# A nanobody on the helices of Plano_0846

The starting design was a 120-residue nanobody (VHH) modelled against a largely helical surface of the UPF0342 protein Plano_0846, from Bacilli. All structures and effects described here came from computation, not from experiment.

Target sequence: MTVNIYDDINKLESTFRSTDEFKKLEEAVAQVTADQEANELFKTFRDLQITLQQKQTQGEEITEEEMMNAQSTAQEAQQNEKILAMLEAEMGLSQMIEEVNRVLIKPVQSLYESM

Starting design: QVQLVESGGGVVQPGRSLRLSCAASGFTSGNVEIGWYRQAPGKQRELVASIRTSDGSTNYADSVKGRFTISRDNSKNTMYLQMNSLKPEDTAVYYCAKILKLIIWNIWYWGQGTQVTVSS

A model of the two together, with the target as the first chain:
Amino acid sequence: MTVNIYDDINKLESTFRSTDEFKKLEEAVAQVTADQEANELFKTFRDLQITLQQKQTQGEEITEEEMMNAQSTAQEAQQNEKILAMLEAEMGLSQMIEEVNRVLIKPVQSLYESM
Amino acid sequence: QVQLVESGGGVVQPGRSLRLSCAASGFTSGNVEIGWYRQAPGKQRELVASIRTSDGSTNYADSVKGRFTISRDNSKNTMYLQMNSLKPEDTAVYYCAKILKLIIWNIWYWGQGTQVTVSS
């Protein structure tokens, strides 16, 4: 008899999509998308952060101008109510996803710790 | 709104101590890592010490283990770096950082930096 984890994964996805946390993110994304100014600011903000992360990982120099732009844009983004709501909603989901990962990793960690 | 303000830098002689402070506001929950990075002239910014807020675990660069201690006071939203037995190679601008770990990307917040100079 073969255990089928994928049925449980599909049920978990369905539950995840029904959570208040996911619905908060859906609403926040819709609000940002519908507001052209917020949407453009958010994309600029995220693209700058991703670029900085890539440069740091690859050992590339981040100029003072790039750092100032990223920080200025991050402050502007946080003052936007719709973007702030979206960031807060994503932080809530990030915590949930990390807990799921922790639960799944724990039995593997326990096997190695008992060796 | 996340803001990071460093203080406590200065000029000291080798073997002395300094304590850096970082007043950190905004986003007090979630998957967050906070820490200290430093950058000497002509070098890349490097991790010195960090603390993960979810479980309090710490990470230190090998060059500072046993000499530096990161800590935090949650009631004051303040992070500290106690730097003992300072050496000339510790000379750098020290930056406080807060990293919000989101689902498919991270947001890095940096302070303006505080200069630490260790010289005779």
């Amino acid at each position: 008899m073969t255990v089928n984890i994928y049925d449980d994964i599909n049920k978990l996805e369905s539950t995840f999509r029904s959570t208040d946390e996911f619905k908060k993110l859906e609403e926040a994304v819709a609000q940002v998308t519908a507001d052209q100014e917020a949407n453009e600011l958010f994309k600029t903000f995220r693209d700058l952060q991703i670029t900085l992360q890539q440069k740091q990982t690859q050992g590339e120099e981040i100029t003072e101008e790039e750092m100032m732009n990223a920080q200025s844009t991050a402050q502007e983004a946080q003052q936007n109510e719709k973007i702030l709501a979206m960031l807060e909603a994503e932080m809530g989901l990030s915590q949930m996803i990390e807990e799921v990962n922790r639960v799944l990793i724990k039995p593997v960690q326990s096997l190695y710790e008992s060796m | 709104q996340v803001q990071l303000v460093e203080s406590g830098g200065g000029v000291v002689q080798p073997g002395r101590s300094l304590r850096l402070s970082c007043a950190a506001s905004g986003f007090t929950s979630g998957n967050v890592e906070i820490g200290w990075y430093r950058q000497a002239p002509g070098k890349q910014r490097e991790l010195v010490a960090s603390i993960r807020t979810s479980d309090g675990s710490t990470n230190y660069a090998d060059s500072v283990k046993g000499r530096f201690t990161i800590s935090r006071d949650n009631s004051k939203n303040t992070m500290y770096l106690q730097m003992n037995s300072l050496k000339p190679e510790d000379t750098a601008v020290y930056y406080c950082a807060k990293i919000l770990k989101l689902i498919i990307w991270n947001i890095w917040y940096w302070g303006q930096g505080t200069q630490v100079t260790v010289s005779s």

Residues are numbered sequentially along each chain, not by an antibody scheme. The binder's CDR3 loop supplied much of the interface. Its Leu100 to Ile103 stretch lay along the target helix bearing Glu90, Met91 and Ser94, while its Trp105 and Ile107 met target Phe45, Gln49 and Leu87. Binder Tyr109 rested against target Ala74 and Gln78. In CDR1, Phe27 covered target Leu84 and Met91, and binder Asn31 hydrogen-bonded to target Glu98. The framework added contacts through its N-terminus and Trp110.

Each variant was made from, and compared with, the best design up to that point, called the parent sequence.

## The CDR3 aromatics and CDR1

W108F was predicted to be tolerated. Binder Trp108 had leaned on target Gln56 and bonded through its backbone to target Gln49, whereas phenylalanine only grazed the surface. New contacts elsewhere, including a salt bridge from binder Arg52 to target Glu98, may have compensated. The edit was not kept.

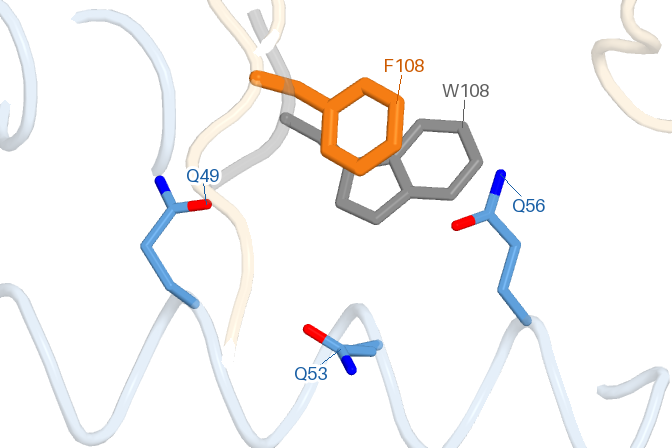
W108F is shown with the old side chain in gray, the new one in orange, and target Gln49, Gln53 and Gln56 in blue. Dashes in these pictures mark polar contacts in a single prediction; the text counts only contacts that most of the models share.

N31K left predicted binding about the same and was not adopted. The asparagine's hydrogen bond to target Glu98 disappeared, and lysine made only slight contact there. Placing a positive charge near an acid did not by itself produce a salt bridge.

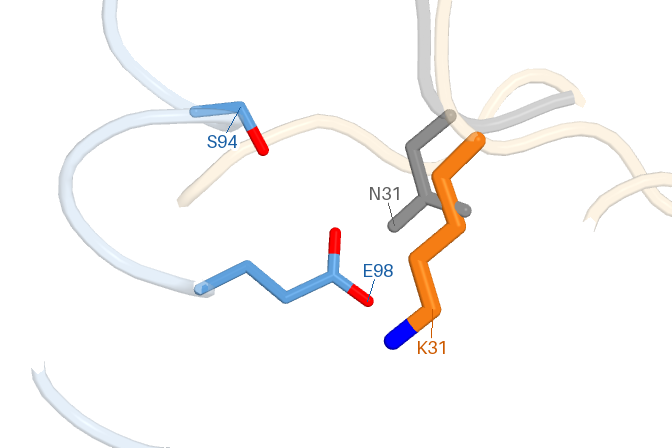
N31K is shown beside target Ser94 and Glu98.

G30T+N31R+Y109F was predicted to improve binding and became the parent sequence. Binder Thr30 hydrogen-bonded to target Gln95, which glycine had hardly reached. Binder Arg31 lay along target Ser94 and Gln95, hydrogen-bonded to the serine and formed a salt bridge with target Glu98. Arginine's long chain and broad charged tip suit such a polar patch. Binder Phe109 kept the tyrosine's contacts with target Ala74 and Gln78. This variant alone could not apportion the credit.

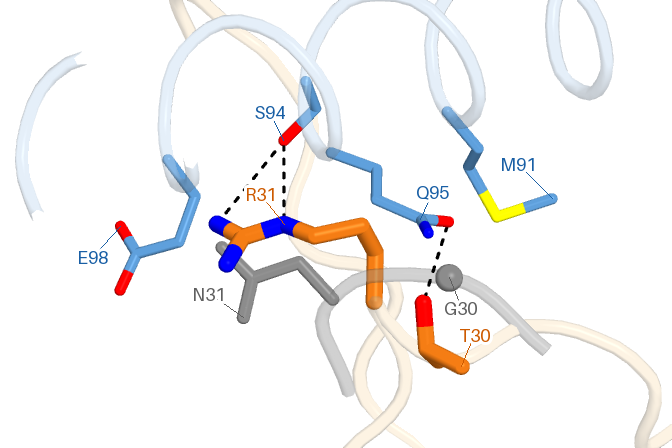
N31R and G30T are shown with target Met91, Ser94, Gln95 and Glu98.

R31L+W105L+F109Y was less likely to bind, by the model, and was dropped. Binder Leu31 stayed against the helix but could form neither of arginine's polar bonds. Binder Leu105 retained only target Arg46 and Ile50 from the tryptophan's broad footprint, and binder Tyr109 lost its packing against target Gln78. Any of these losses could have contributed.

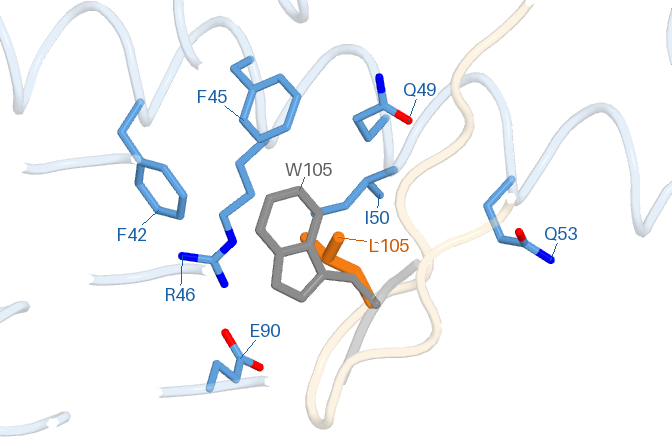
W105L is shown among target Phe42, Phe45, Arg46, Gln49, Ile50 and Glu90.

K101F made no clear difference to predicted binding, so lysine stayed. Binder residue 101 bonded to target Ser94 through its backbone, which either side chain allowed.

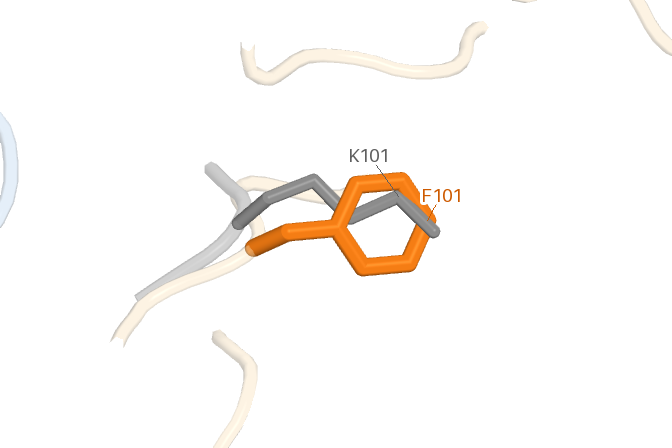
K101F is shown with no target residue close enough to be drawn.

F109Y on its own was predicted to impair binding. Binder Phe109 had touched both Ala74 and Gln78 of the target, but tyrosine held only the alanine, and binder Ser29 came away from target Met91. The added hydroxyl may have made the ring harder to seat. Phenylalanine was retained, and the result suggested that it had contributed to the earlier three-edit gain.

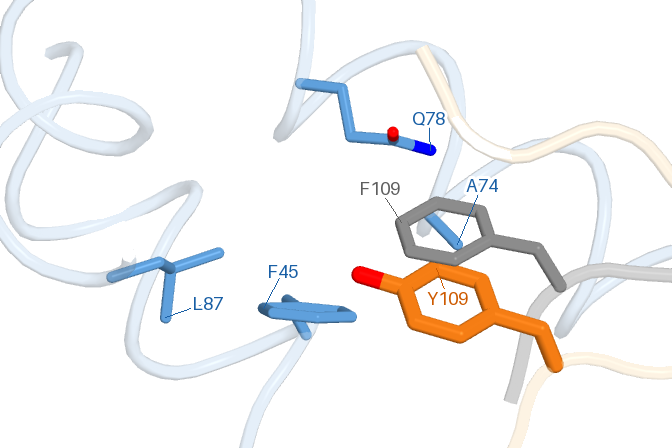
F109Y is shown near target Phe45, Ala74, Gln78 and Leu87.

For R31L+I107M+W108L, the prediction was severely damaging, and the variant was discarded. Binder Met107 kept the isoleucine's contacts with target Phe45 and Leu87, and binder Leu108 kept the backbone bond to target Gln49. Binder Leu31, however, found no stable partner, and binder Ser29, Thr30 and Lys101 lost their contacts with the helix that arginine had held. That pointed toward a loosened CDR1, although the CDR3 edits could not be cleared.

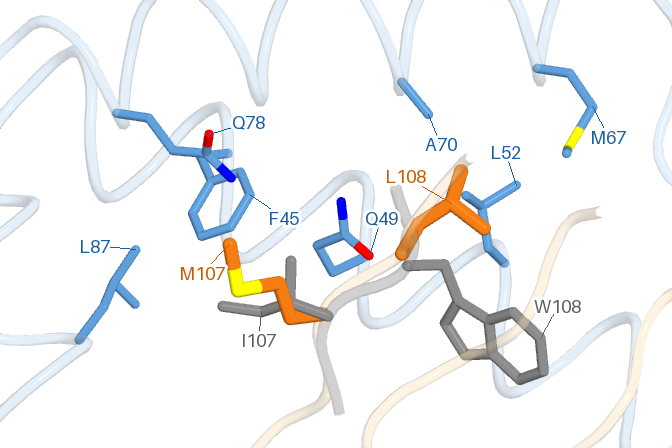
I107M and W108L are shown with target Phe45, Gln49, Leu52, Met67 and Leu87.

## Along the CDR3 loop

W105F was tolerated in the model but not carried forward. The smaller ring still met target Arg46, Gln49 and Ile50, while giving up target Phe42 and Phe45 and the hydrogen bond to target Glu90. The tryptophan's extra contacts apparently added little.

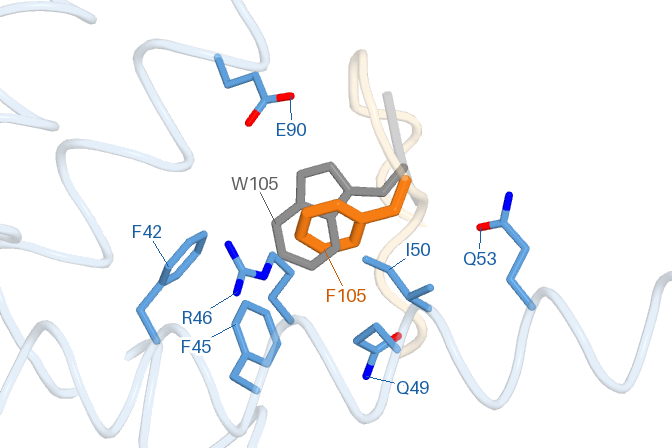
W105F is shown among target Phe42, Phe45, Arg46, Gln49, Ile50 and Glu90.

F109K was predicted to impair binding greatly and was rejected. Lysine left target Ala74 and only brushed target Gln78, which also lost its contacts with binder Gln1 and Val2. New contacts from binder Asn106 and Trp108 did not make up for this. A flexible, charged chain was probably a poor substitute for a flat, nonpolar ring against this helix.

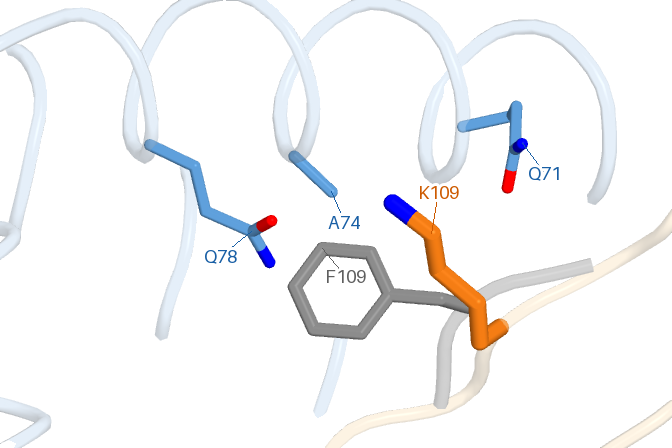
F109K is shown beside target Gln71, Ala74 and Gln78.

With W105R, the nanobody was about as likely to bind as before, by the model, and the parent sequence stood. Arginine exchanged the tryptophan's packing and hydrogen bond for a salt bridge with target Glu90, while the binder's framework gained contacts through Gln44 and Arg45. Having both nonpolar and acidic neighbours may have let this position accept quite different chemistry.

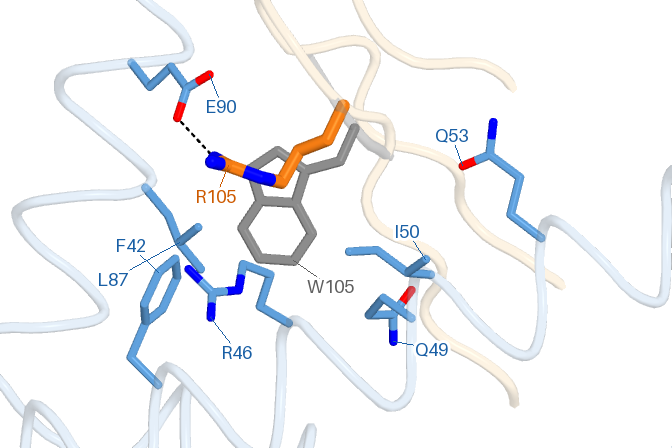
W105R is shown with target Phe42, Arg46, Gln49, Leu87 and Glu90.

I107E was predicted to be strongly damaging and was not kept. Isoleucine had sat against target Phe45 and Leu87, whereas glutamate met target Phe45 and Gln49. Nearby, binder Trp105 lost part of its packing and its bond to target Glu90. The likely cost was placing a charge on a hydrophobic patch with no salt bridge to offset it.

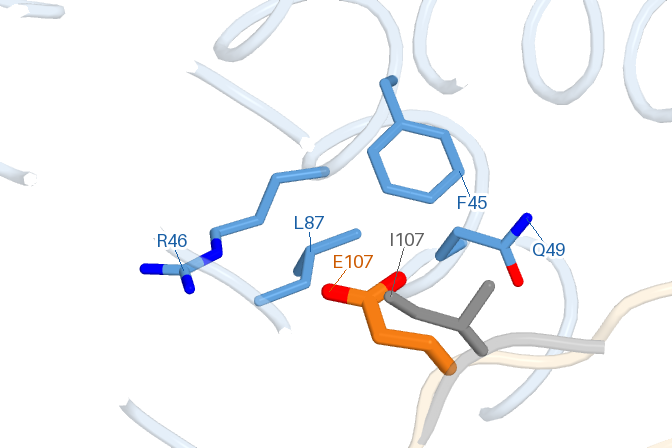
I107E is shown near target Phe45, Arg46, Gln49 and Leu87.

L100Q+L102N+F109Y made binding far less likely, by the model, and was set aside. Both binder leucines had rested on target Met91. Binder Gln100 scarcely reached it, and binder Asn102 left it while gaining a hydrogen bond to target Glu90. Binder Tyr109 lost target Ala74. Uncovering the methionine plausibly hurt, but F109Y was already unfavorable alone, so the leucines' share remained uncertain.

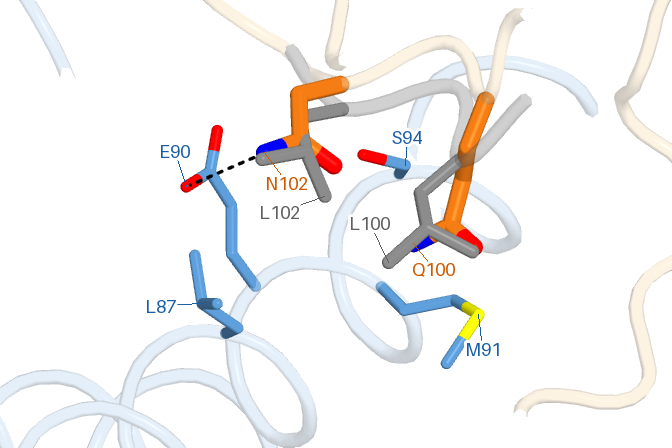
L102N and L100Q are shown with target Leu87, Glu90, Met91 and Ser94.

I103Y was predicted to be neutral and was not retained. Isoleucine had contacted target Glu90, Leu93, Ser94 and Ile97. Tyrosine lay further along the helix, against target Ser94, Ile97 and Glu98, and its backbone bond moved from target Glu90 to Ser94. The surface seemed to accommodate a larger residue by trading contacts.

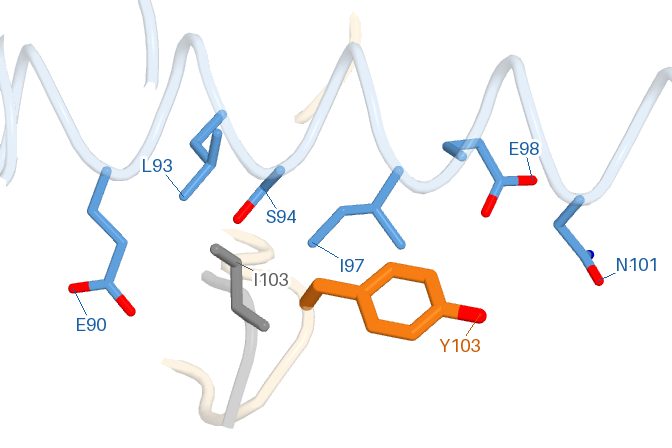
I103Y is shown along target Glu90, Leu93, Ser94, Ile97 and Glu98.

I107V was predicted to be advantageous and entered the parent sequence. Valine, one carbon smaller, stayed against target Phe45 but no longer reached target Leu87. No contact was gained, so the contacts did not explain the improvement. A compact hydrophobic side chain may simply have fitted with less strain.

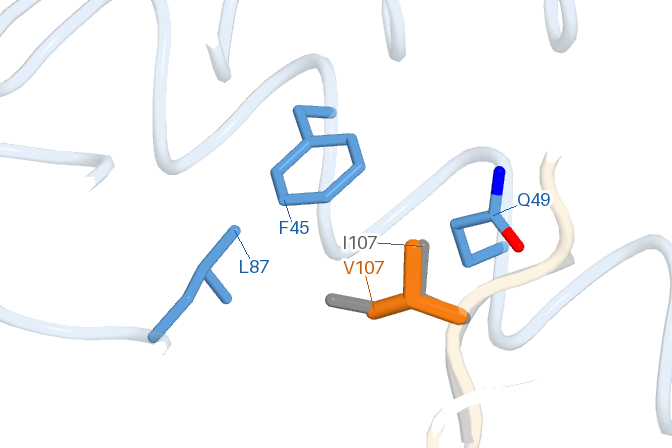
I107V is shown beside target Phe45, Gln49 and Leu87.

## Around the helix bearing target Met91 and Ser94

T30V+I103P+F109W impaired predicted binding and went no further. Binder Thr30 only skimmed target Gln95 in this parent sequence, as did valine, and binder Trp109 kept the phenylalanine's partners. Binder Pro103 preserved the isoleucine's packing but lost the backbone bond to target Glu90, consistent with proline having no amide hydrogen. Binder Leu102 also lost a backbone bond, to target Ser94. Proline was thus a reasonable suspect, though it was never tested alone.

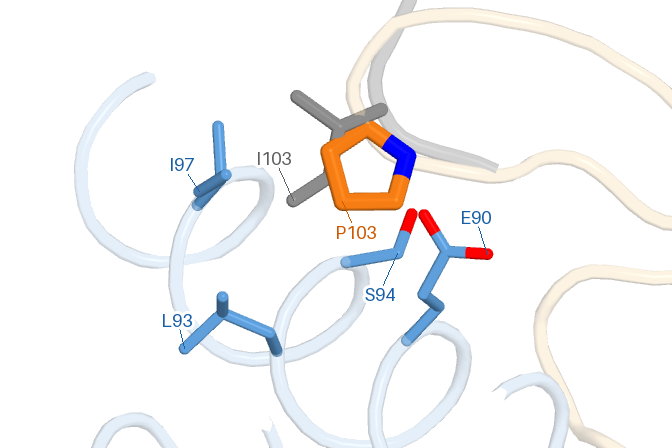
I103P is shown with target Glu90, Leu93, Ser94 and Ile97.

K101F, now tried alongside binder Val107, was more likely to bind, by the model, and was carried forward. The backbone bond to target Ser94 was unchanged, and binder Arg45 gained a hydrogen bond to target Gln71. The ring itself did not contact the target, so any benefit was probably indirect. The same edit had been neutral earlier, a reminder that an outcome can depend on the surrounding sequence.

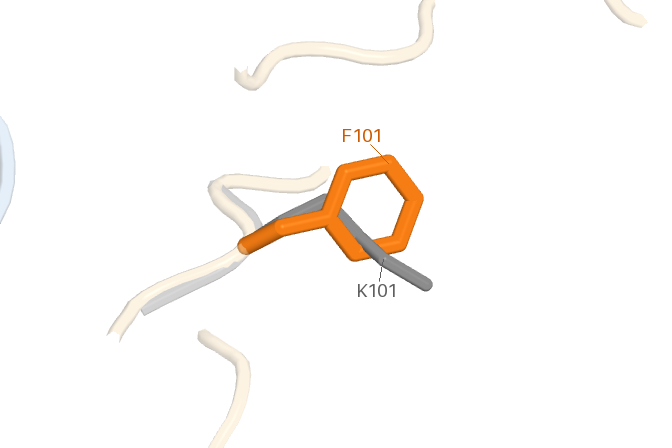
K101F is shown alone, as no target residue lies near enough to be drawn.

F101D was predicted to be damaging, so phenylalanine remained. Aspartate kept the backbone bond to target Ser94, but neighbouring binder Leu102 lost its own bond to that serine. This again suggested that the side chain acted through the shape of the loop.

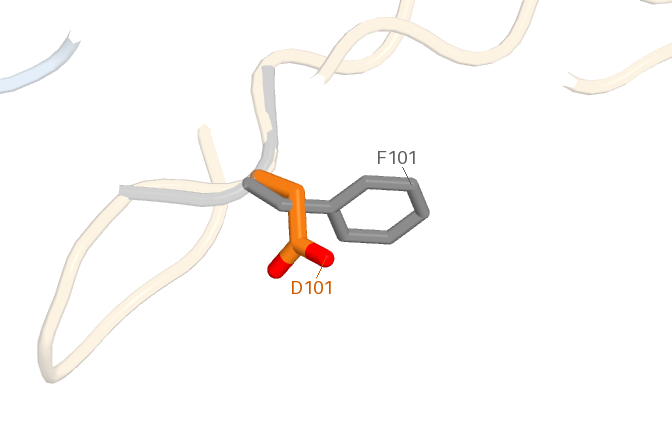
F101D is shown without target residues, none being close enough to draw.

F27I was predicted to be tolerated and left the parent sequence unchanged. Binder Phe27 had spanned target Leu84, Leu87, Glu88 and Met91, while isoleucine reached only Glu88 and Met91 of that group. A smaller hydrophobic residue seemed sufficient. Binder Leu102 lost its backbone bond here too, so that loss alone was unlikely to explain the F101D result.

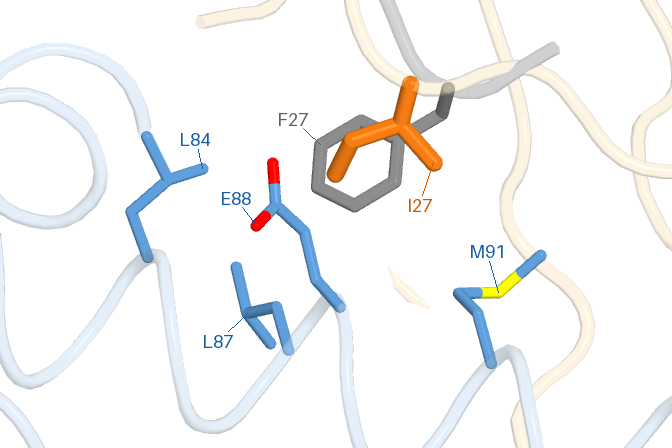
F27I is shown against target Leu84, Leu87, Glu88 and Met91.

R31N+V107I+F109Y was much less likely to bind, by the model, and was not adopted. Binder Asn31 made only glancing contact with target Ser94 and Glu98, where arginine had formed a hydrogen bond and a salt bridge. Binder Ile107 regained target Leu87, and binder Tyr109 slipped off target Ala74. Single edits had already favored valine and phenylalanine at those two positions, so the drop could not be assigned to the loss of arginine alone.

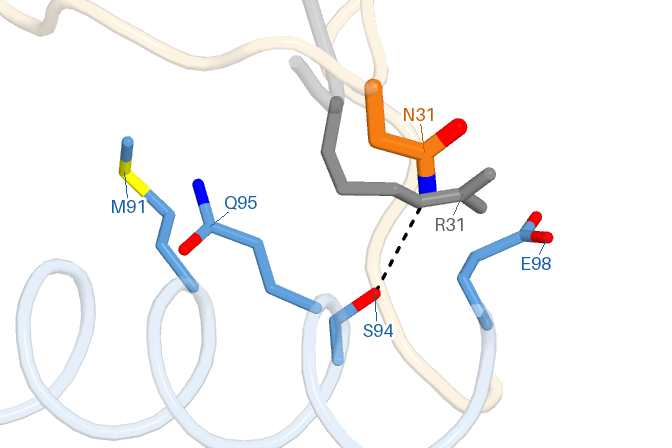
R31N is shown with target Met91, Ser94, Gln95 and Glu98.

## The whole interface

The best design in the series carried G30T+N31R+K101F+I107V+Y109F. It was predicted to be far more likely to bind than the starting design, and its interface was modelled with confidence.

Final design: QVQLVESGGGVVQPGRSLRLSCAASGFTSTRVEIGWYRQAPGKQRELVASIRTSDGSTNYADSVKGRFTISRDNSKNTMYLQMNSLKPEDTAVYYCAKILFLIIWNVWFWGQGTQVTVSS

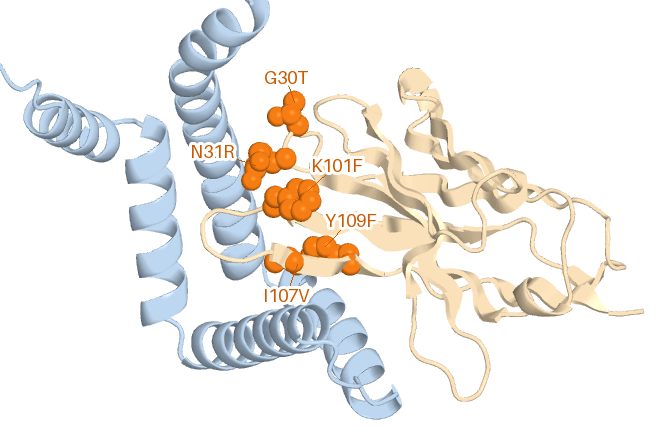
The final complex is shown with the target in pale blue, the binder in pale orange, and side chains that differ from the start as orange spheres.

The clearest preferences in the predictions were at binder positions 107 and 109. Against target Phe45, position 107 favored a compact hydrophobic residue, with valine ahead of isoleucine and glutamate far behind. Against target Ala74 and Gln78, position 109 favored phenylalanine over tyrosine, and strongly over lysine.

Along the helix bearing target Met91, the favored designs combined nonpolar cover from binder Phe27, Leu100 and Leu102 with CDR3 backbone bonds to target Glu90 and Ser94. They also had binder Arg31 paired with target Glu98, although the evidence for that arginine and the leucines came only from combined edits. Binder position 101 favored phenylalanine over aspartate, and over lysine once Val107 was present.

Other binder positions left some freedom, with isoleucine tolerated at 27, tyrosine at 103, phenylalanine or arginine at 105 and phenylalanine at 108. Overall, the predictions favored keeping positions 107 and 109 nonpolar and avoiding aspartate at 101. More tentatively, they argued against leucine at 31, polar replacements at 100 and 102, and proline at 103, where the backbone bonded to the target.